Substitutions in a minibinder against a branched-chain acyltransferase

The starting design is a helical minibinder of 91 residues. It sits across strands and loops of its target, the dihydrolipoyllysine-residue acyltransferase component of the branched-chain alpha-ketoacid dehydrogenase complex. All structures and binding outcomes here are computed predictions, not laboratory measurements.

Target sequence: MRGFDEDMAQQNEKTFHLPDLGEGLVEATVLEWLAGPGERVERNGPLVEVETTKSAAEIPSPHAGVVRRLHAEEGDVVEVGAPLVTFEVEAEEDGAGIVGTVPAGEPPRRRVRLTPPEDD

Starting design: LNYIRRQIIRMFEEENVRIGEELLRYFERLYNRERRPRIRRALKRIVRMTNLMLLIMRIRHMFSPEKARRMLRRKMEKTMRYFYEYVRLIQ

Backbone model:
């Protein structure tokens, strides 16, 4: 008899791969895992900090869910496109998560919105 | 082994690359000569953390001073934990 639970679990797993880091960078060193196996993360929540030869970056989680497996340890070098983490994802829609994404290179200017008065 | 313990702490407190390089060579030599798997694994963890601390010190300008210090402290604490495990395993 087939196990329905196993089929559901496989459909709910996603593997996140190290994304393109730009500038011809092909790999990164894992500096610190900000979430570990069994730990719940939110979409865009802290996941991992990495370093390339020129920069350090915090990579946010692309999904809400539970970390099932880390594919690298702190100090490991991971190639672009290689697996980083497998999640058991929660009931989320990829479309909804994408809509709010700010493109790389367009962080807000760190200037706050004008206007609350700044009286001390 | 109090000397090694103090040097791990000094590597962190002084952010001292030379101490880190000395520790790295010391633990790499131990790792290369060790055949017992559990002890090799402990030594490999120490080597990995020491390398990572050296990297963080090299790139610390990419972080705020507070963030760099926090990262280094966490790695020093892991290094110390792995060192105590190593010491326990060889006794």
């Amino acid at each position: 008899m087939r196990g329905f639970d196993e089929d559901m679990a496989q459909q709910n797993e996603k593997t996140f791969h190290l994304p393109d880091l730009g500038e011809g960078l092909v790999e990164a060193t894992v500096l610190e895992w900000l979430a570990g196996p069994g730990e719940r993360v939110e979409r865009n929540g802290p996941l991992v900090e990495v370093e390339t030869t020129k920069s350090a970056a915090e990579i946010p989680s692309p999904h809400a869910g539970v970390v099932r497996r880390l594919h690298a340890e702190e100090g490991d070098v991971v190639e672009v496109g290689a697996p980083l983490v497998t999640f058991e994802v929660e009931a989320e829609e990829d479309g909804a998560g994408i809509v709010g994404t700010v493109p790389a290179g367009e962080p807000p200017r760190r200037r706050v919105r004008l206007t609350p008065p700044e009286d001390d | 082994l109090n000397y090694i313990r103090r040097q791990i702490i000094r590597m962190f407190e002084e952010e001292n690359v030379r101490i880190g390089e000395e520790l790295l060579r010391y633990f790499e030599r131990l790792y290369n000569r060790e055949r017992r798997p559990r002890i090799r694994r402990a030594l490999k963890r120490i080597v990995r953390m020491t390398n990572l601390m050296l990297l963080i010190m090299r790139i610390r300008h990419m972080f705020s001073p507070e963030k760099a210090r926090r990262m280094l402290r966490r790695k020093m604490e892991k290094t110390m934990r792995y060192f105590y495990e190593y010491v326990r395993l060889i006794q």

The binder's third helix lays L52, L55 and I59 around target L31, while its R48 pairs with target E73 and D76 and its M62 rests on target S55 and A56. Binder F63 joins the patch from the following loop. From the fourth helix, M71 touches target L31, and K67, R74, K75 and K78 form salt bridges among target E49, E32 and E74. Each mutant is made from the template, meaning the best design so far, and is judged against it.

1. What happens to affinity when the binder takes L to V at position 55 and F to Y at position 63? L55 touches target T29, L31 and E51, and F63 touches target L31, E49 and A56. Predicted affinity holds about steady, and the template stays. The shorter V55 reaches only target E51, while Y63 leans on target E49 and hydrogen bonds to it. Binder M71 leaves target L31, and binder R45 gains a salt bridge to target E73. The new polar contacts may offset the lost packing.

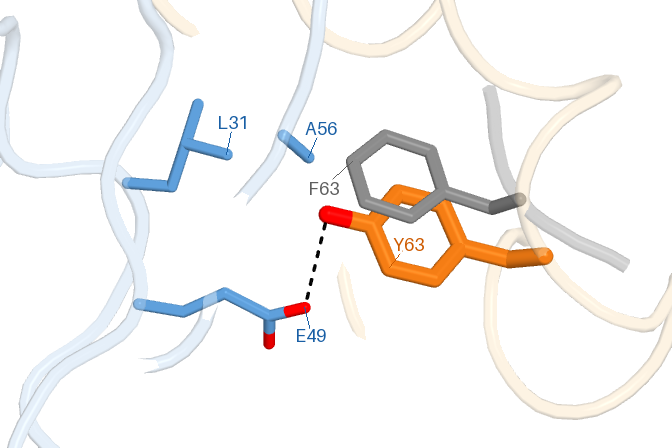
F to Y at binder position 63, with the old side chain gray, the new one orange, and target L31, E49 and A56 blue. In every panel, a dashed line is a polar contact in that particular model; the description keeps to bonds found in a majority of the models.

2. Were the binder to carry F to W at position 63 and K to L at position 67, how would it fare? F63 lies against target L31, E49 and A56, and K67 pairs with that same E49. It is predicted to fare far worse than the template, with no reliable placement on the target. The larger ring may not fit, and leucine cannot form a salt bridge, but the two effects cannot be separated.

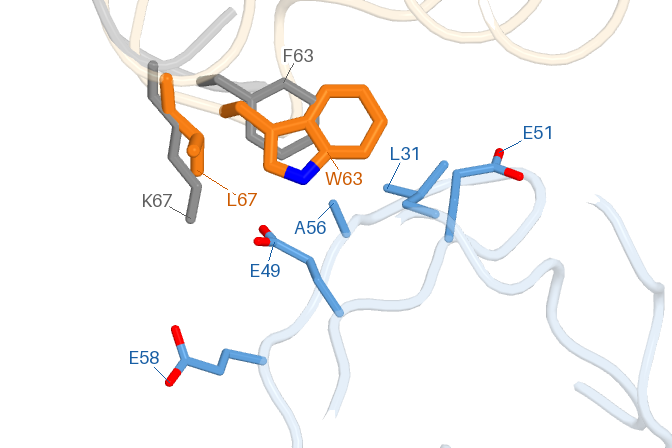
F to W at position 63 and K to L at position 67, overlaid on the template's pose beside target L31, E49, E51, A56 and E58.

3. What do R to K at position 48 and M to N at position 62 do to the strength of the complex? R48 bridges target E73 and D76 and touches G75 between them, while M62 covers target S55 and A56. The substitutions are predicted to strengthen it, and this mutant becomes the template. K48 keeps the arginine's partners, as suits a positive side chain beside two acids, and N62 touches only target A56. These contacts do not explain the gain.

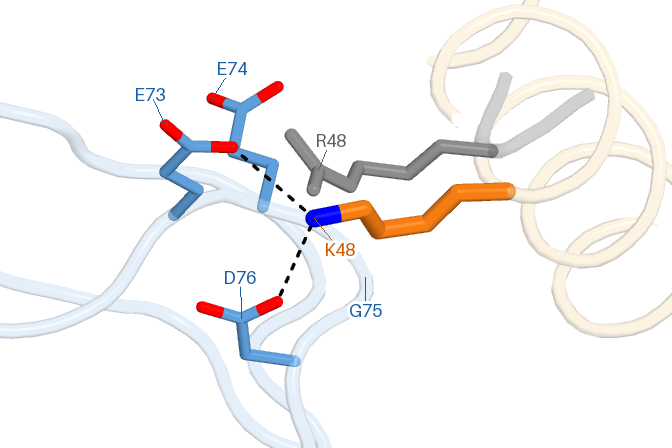
R to K at position 48, with target E73, E74, G75 and D76.

4. True or false: with K to R at position 48 and L to N at position 55, the binder no longer binds as well as the template? K48 engages target E73, G75 and D76, and L55 lies on target T29, L31 and E51. True, it is predicted to bind far less well. R48 keeps the salt bridges, but N55 finds no lasting partner, binder I59 leaves target L31, and binder N62 leaves target A56. Since the starting design accommodates arginine, the likelier cause is a polar amide in the hydrophobic patch, though the reversal at 48 may contribute.

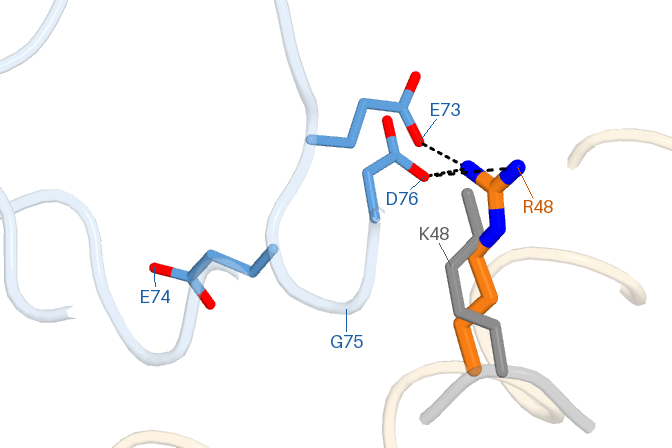
K to R at position 48, with target E73, E74, G75 and D76.

5. Should we expect F to L at position 63 and K to R at position 75 to leave binding intact, or change it? In this template F63 rests on target A56, while K75 hydrogen bonds to the backbone of target L31 and pairs with target E32 and E74. Expect a large change for the worse. The mutant has no dependable docked arrangement. Both substitutions preserve chemical class, which suggests that shape matters at one or both positions.

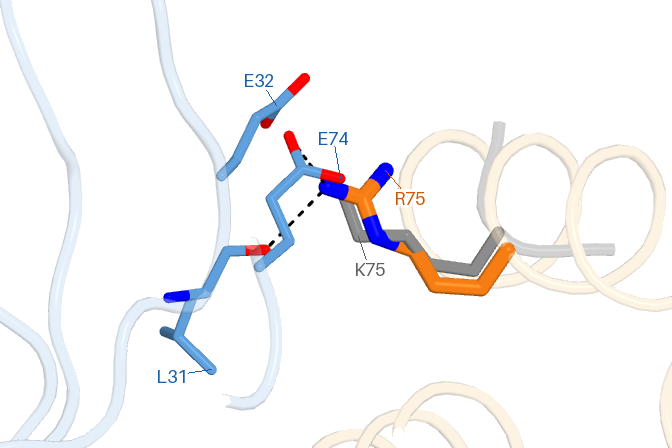
K to R at position 75, with target L31, E32 and E74.

6. Assuming a mutant with R to K at position 45 and N to R at position 51 were built, would it beat the template? Both sit in the third helix, where R45 grazes target E73 and N51 has no regular partner on the target. The prediction is yes, and both substitutions are carried forward. Neither new residue holds a contact with the target. Added positive charge near an acidic surface might help, but no direct interaction accounts for the improvement.

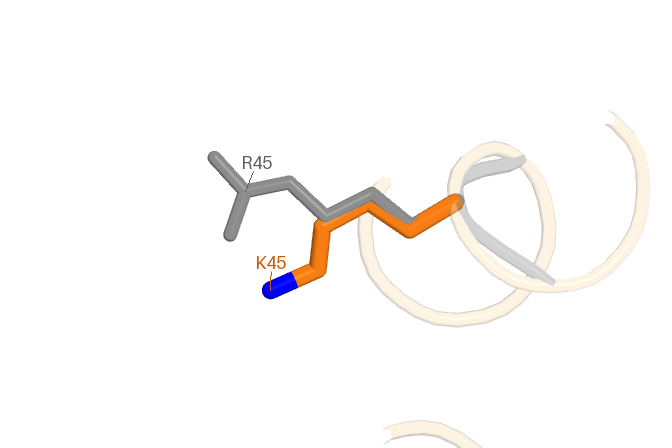
R to K at position 45, with the earlier binder overlaid on the mutant's pose and no target residue near enough to draw.

7. What happens to affinity with Y to V at binder position 31 and M to Q at position 49? Y31, in the second helix, does not engage the target, and M49, in the third, only brushes target E74. Predicted affinity falls sharply. V31 is equally unengaged and Q49 still brushes that glutamate, so the interface offers no explanation. One possibility is that the substitutions disturb packing between the binder's own helices.

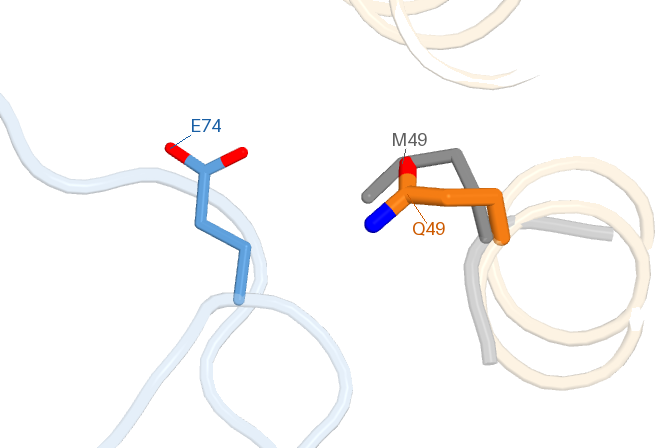
M to Q at position 49, with target E74.

8. Were the binder to carry K to E at position 48 and R to Q at position 74, how would it fare? K48 pairs with target E73 and D76, and binder R74 with target E32. It is predicted to fare far worse than the template. E48 puts a negative charge beside target D76, and Q74 hardly reaches target E32. Repulsion and lost salt bridges probably both contribute.

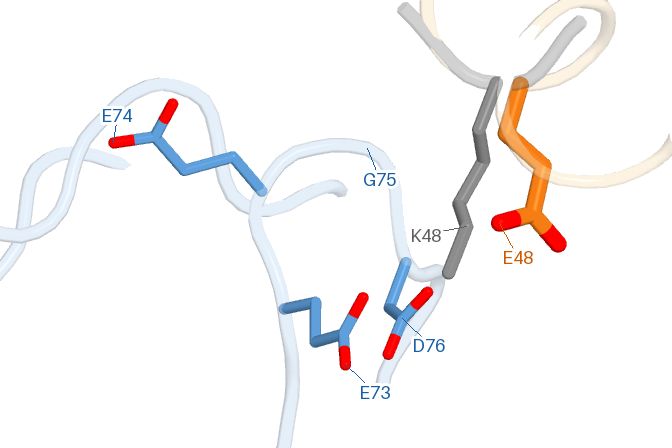
K to E at position 48, with target E73, E74, G75 and D76.

9. What do F to S at position 12 and I to T at position 39 do to the strength of the complex? Neither F12, in the first helix, nor I39, in the third, keeps contact with the target. The modelled complex is stronger, and this mutant becomes the template. S12 and T39 also stay off the target, but binder N62 now touches target S55 and hydrogen bonds to the backbone of target A56, while binder F63 loses contact with target E49. The benefit may be indirect, through a small adjustment in how the helices sit.

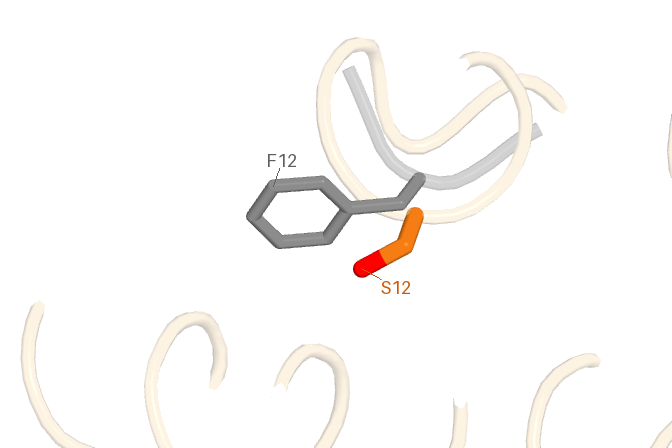
F to S at position 12, with no target residue near enough to draw.

10. True or false: with M to S at position 71 and R to Y at position 74, the binder no longer matches the template? M71 now lies against target E32, the acid with which R74 pairs. True, predicted binding is far weaker, and the mutant cannot be placed with any certainty. Serine offers little packing surface and tyrosine has no positive charge, so the fourth helix plausibly loses its hold around target E32.

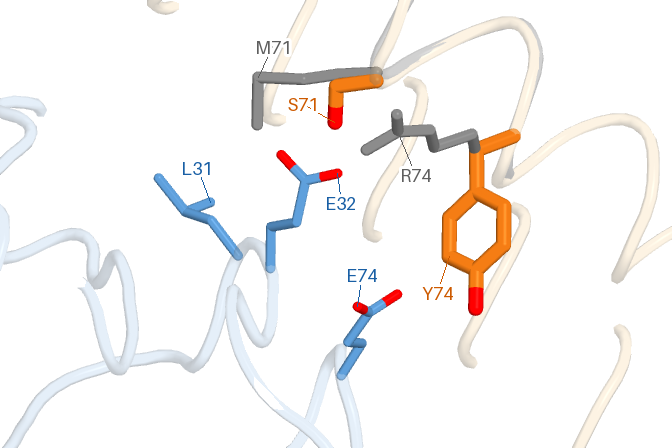
M to S at position 71 and R to Y at position 74, overlaid on the template's pose beside target L31, E32 and E74.

11. Should we expect F to Y at position 63 and R to N at position 74 to leave binding intact, or change it? F63 touches target A56, and R74 forms its salt bridge to target E32. The computed change is much for the worse. Y63 again hydrogen bonds to target E49, but binder N74 merely grazes target E74. The binder shifts, bringing M49 onto target E74 while I59 loses target K54 and N62 loses target S55 and A56. Because tyrosine is tolerated in the first mutant, suspicion falls on the missing arginine, although the backgrounds differ.

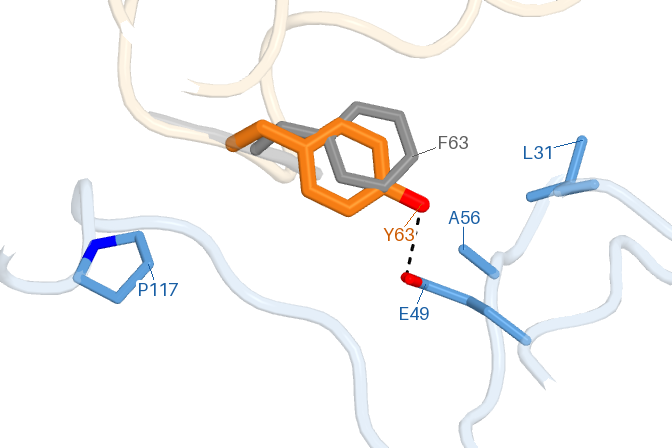
F to Y at position 63, with the template overlaid on the mutant's pose beside target L31, E49, A56 and P117.

12. Assuming a mutant with N to Y at position 62 and K to E at position 75 were built, would it beat the template? N62 meets target S55 and A56, and K75 holds target E32, E74 and the L31 backbone. No, it is predicted to fall far short. Y62 keeps the packing but hydrogen bonds to the backbone of target K54 instead of A56, and binder I59 loses target K54. E75 sits near the like charge of target E74. This charge reversal is the likely cost, even though binder R74 gains a salt bridge to that acid.

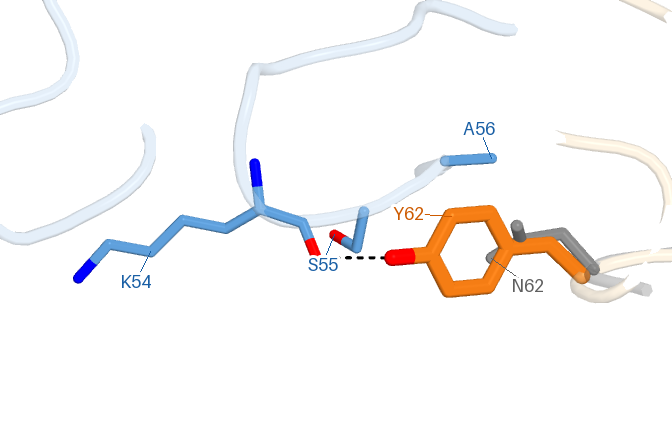
N to Y at position 62, with target K54, S55 and A56.

13. What happens to affinity with F to K at position 63 and K to L at position 75? F63 rests on target A56, and K75 links target E32, E74 and the L31 backbone. Predicted affinity drops steeply, leaving no trustworthy pose to inspect. Leucine's side chain can supply neither the charge nor the hydrogen bond of lysine, which may explain the drop, though losing the ring at 63 could matter too.

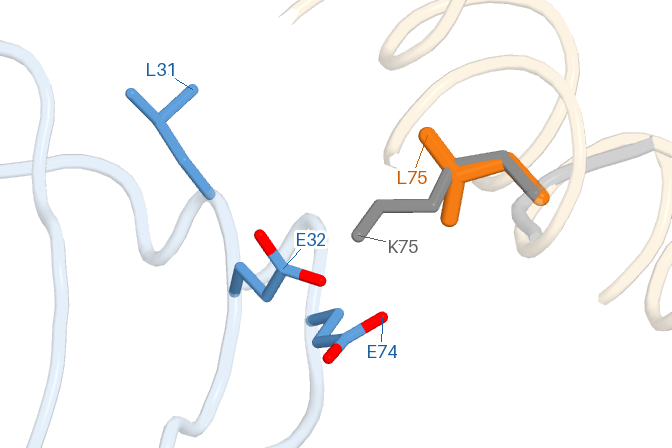
K to L at position 75, overlaid on the template's pose beside target L31, E32 and E74.

14. Were the binder to carry N to Q at position 62 and K to N at position 75, how would it fare? N62 touches target S55 and A56 and bonds to the latter's backbone, while K75 holds target L31, E32 and E74. It is expected to bind far worse than the template. Q62 preserves the backbone bond, whereas N75 scarcely reaches target E74. Again binder R74 picks up target E74 and binder I59 loses target K54. A short, neutral amide at 75 seems unable to replace lysine, although the substitution at 62 may share the blame.

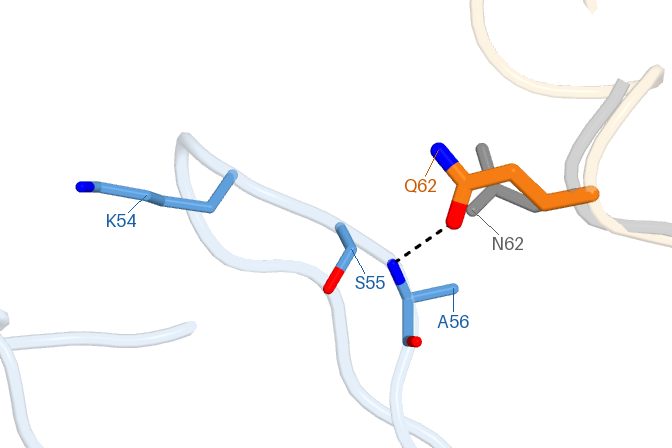
N to Q at position 62, with target K54, S55 and A56.

15. What do K to Q at position 48 and M to N at position 71 do to the strength of the complex? K48 bridges target E73 and D76 and touches target G75, while M71 leans on target E32. They are predicted to weaken it greatly, and the binder's position becomes uncertain. Glutamine has no charge to offer the acids, and asparagine is shorter and more polar than methionine, so either loss could be responsible.

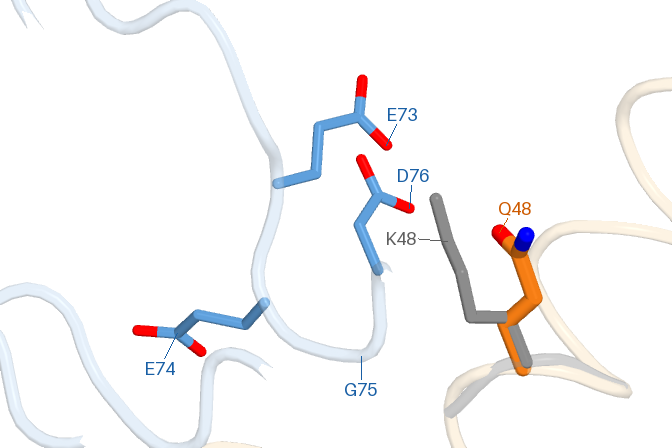
K to Q at position 48, overlaid on the template's pose beside target E73, E74, G75 and D76.

16. True or false: with L to Y at position 52 and R to M at position 58, the binder no longer binds as well as the template? In the third helix, L52 nestles against target L31, E74 and G75, and R58 lies near the like charge of target K54. True, predicted binding is far poorer, and no convincing arrangement emerges. Methionine should remove a repulsion, so a tyrosine too bulky for the leucine's place is the more plausible cause, though neither is tested alone.

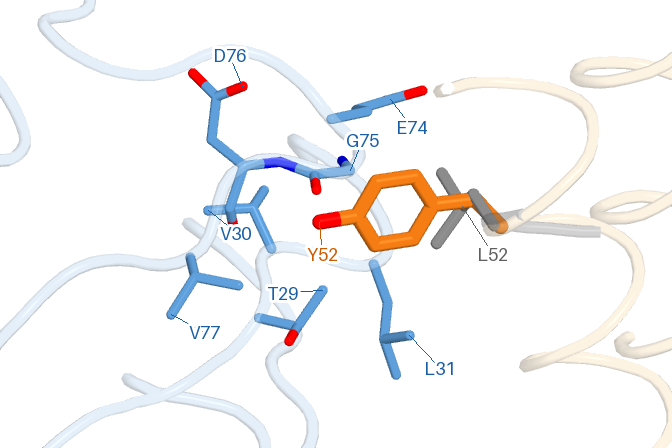
L to Y at position 52, overlaid on the template's pose among target residues including T29, L31, E74 and G75.

The best design overall is the ninth mutant, which has a confidently modelled interface and is predicted to bind far better than the starting design. It carries F to S at position 12, I to T at 39, R to K at 45 and 48, N to R at 51, and M to N at 62.

Final design: LNYIRRQIIRMSEEENVRIGEELLRYFERLYNRERRPRTRRALKKIVKMTRLMLLIMRIRHNFSPEKARRMLRRKMEKTMRYFYEYVRLIQ

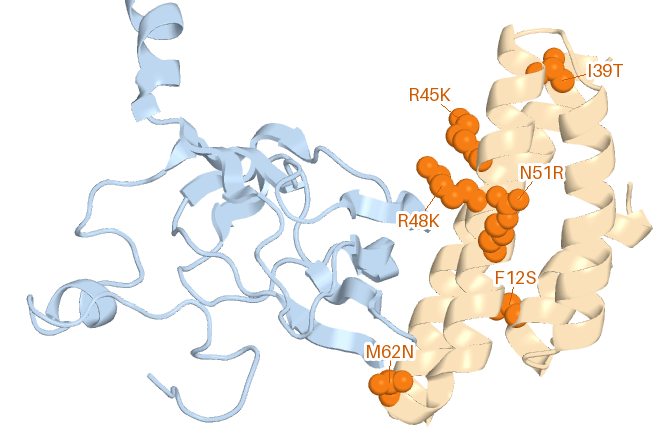
The final complex, with the target pale blue, the binder pale orange, and side chains that differ from the start as orange spheres.

What, then, does this target want? The predictions favor a hydrophobic center flanked by positive charges. Binder L52, L55 and I59 cover target L31 with medium-sized aliphatic side chains. Around them, K48 meets target E73 and D76, K67 meets target E49, R74 meets target E32, and K78 meets target E74. Lysine appears especially suited to position 75, where it joins target E32, E74 and the L31 backbone. The favored designs also keep an aromatic ring at 63 and methionine at 71, and the best has a small amide at 62 that bonds to the backbone of target A56.

The predictions disfavor mutants that remove or reverse those positive charges, swap lysine for arginine at 75, add bulk at 52, or put a small polar residue at 55 or 71. Positions with little or no target contact deserve care too, since changes there accompany both gains and a large loss. Because every mutant pairs two substitutions, each preference at a single position remains an inference.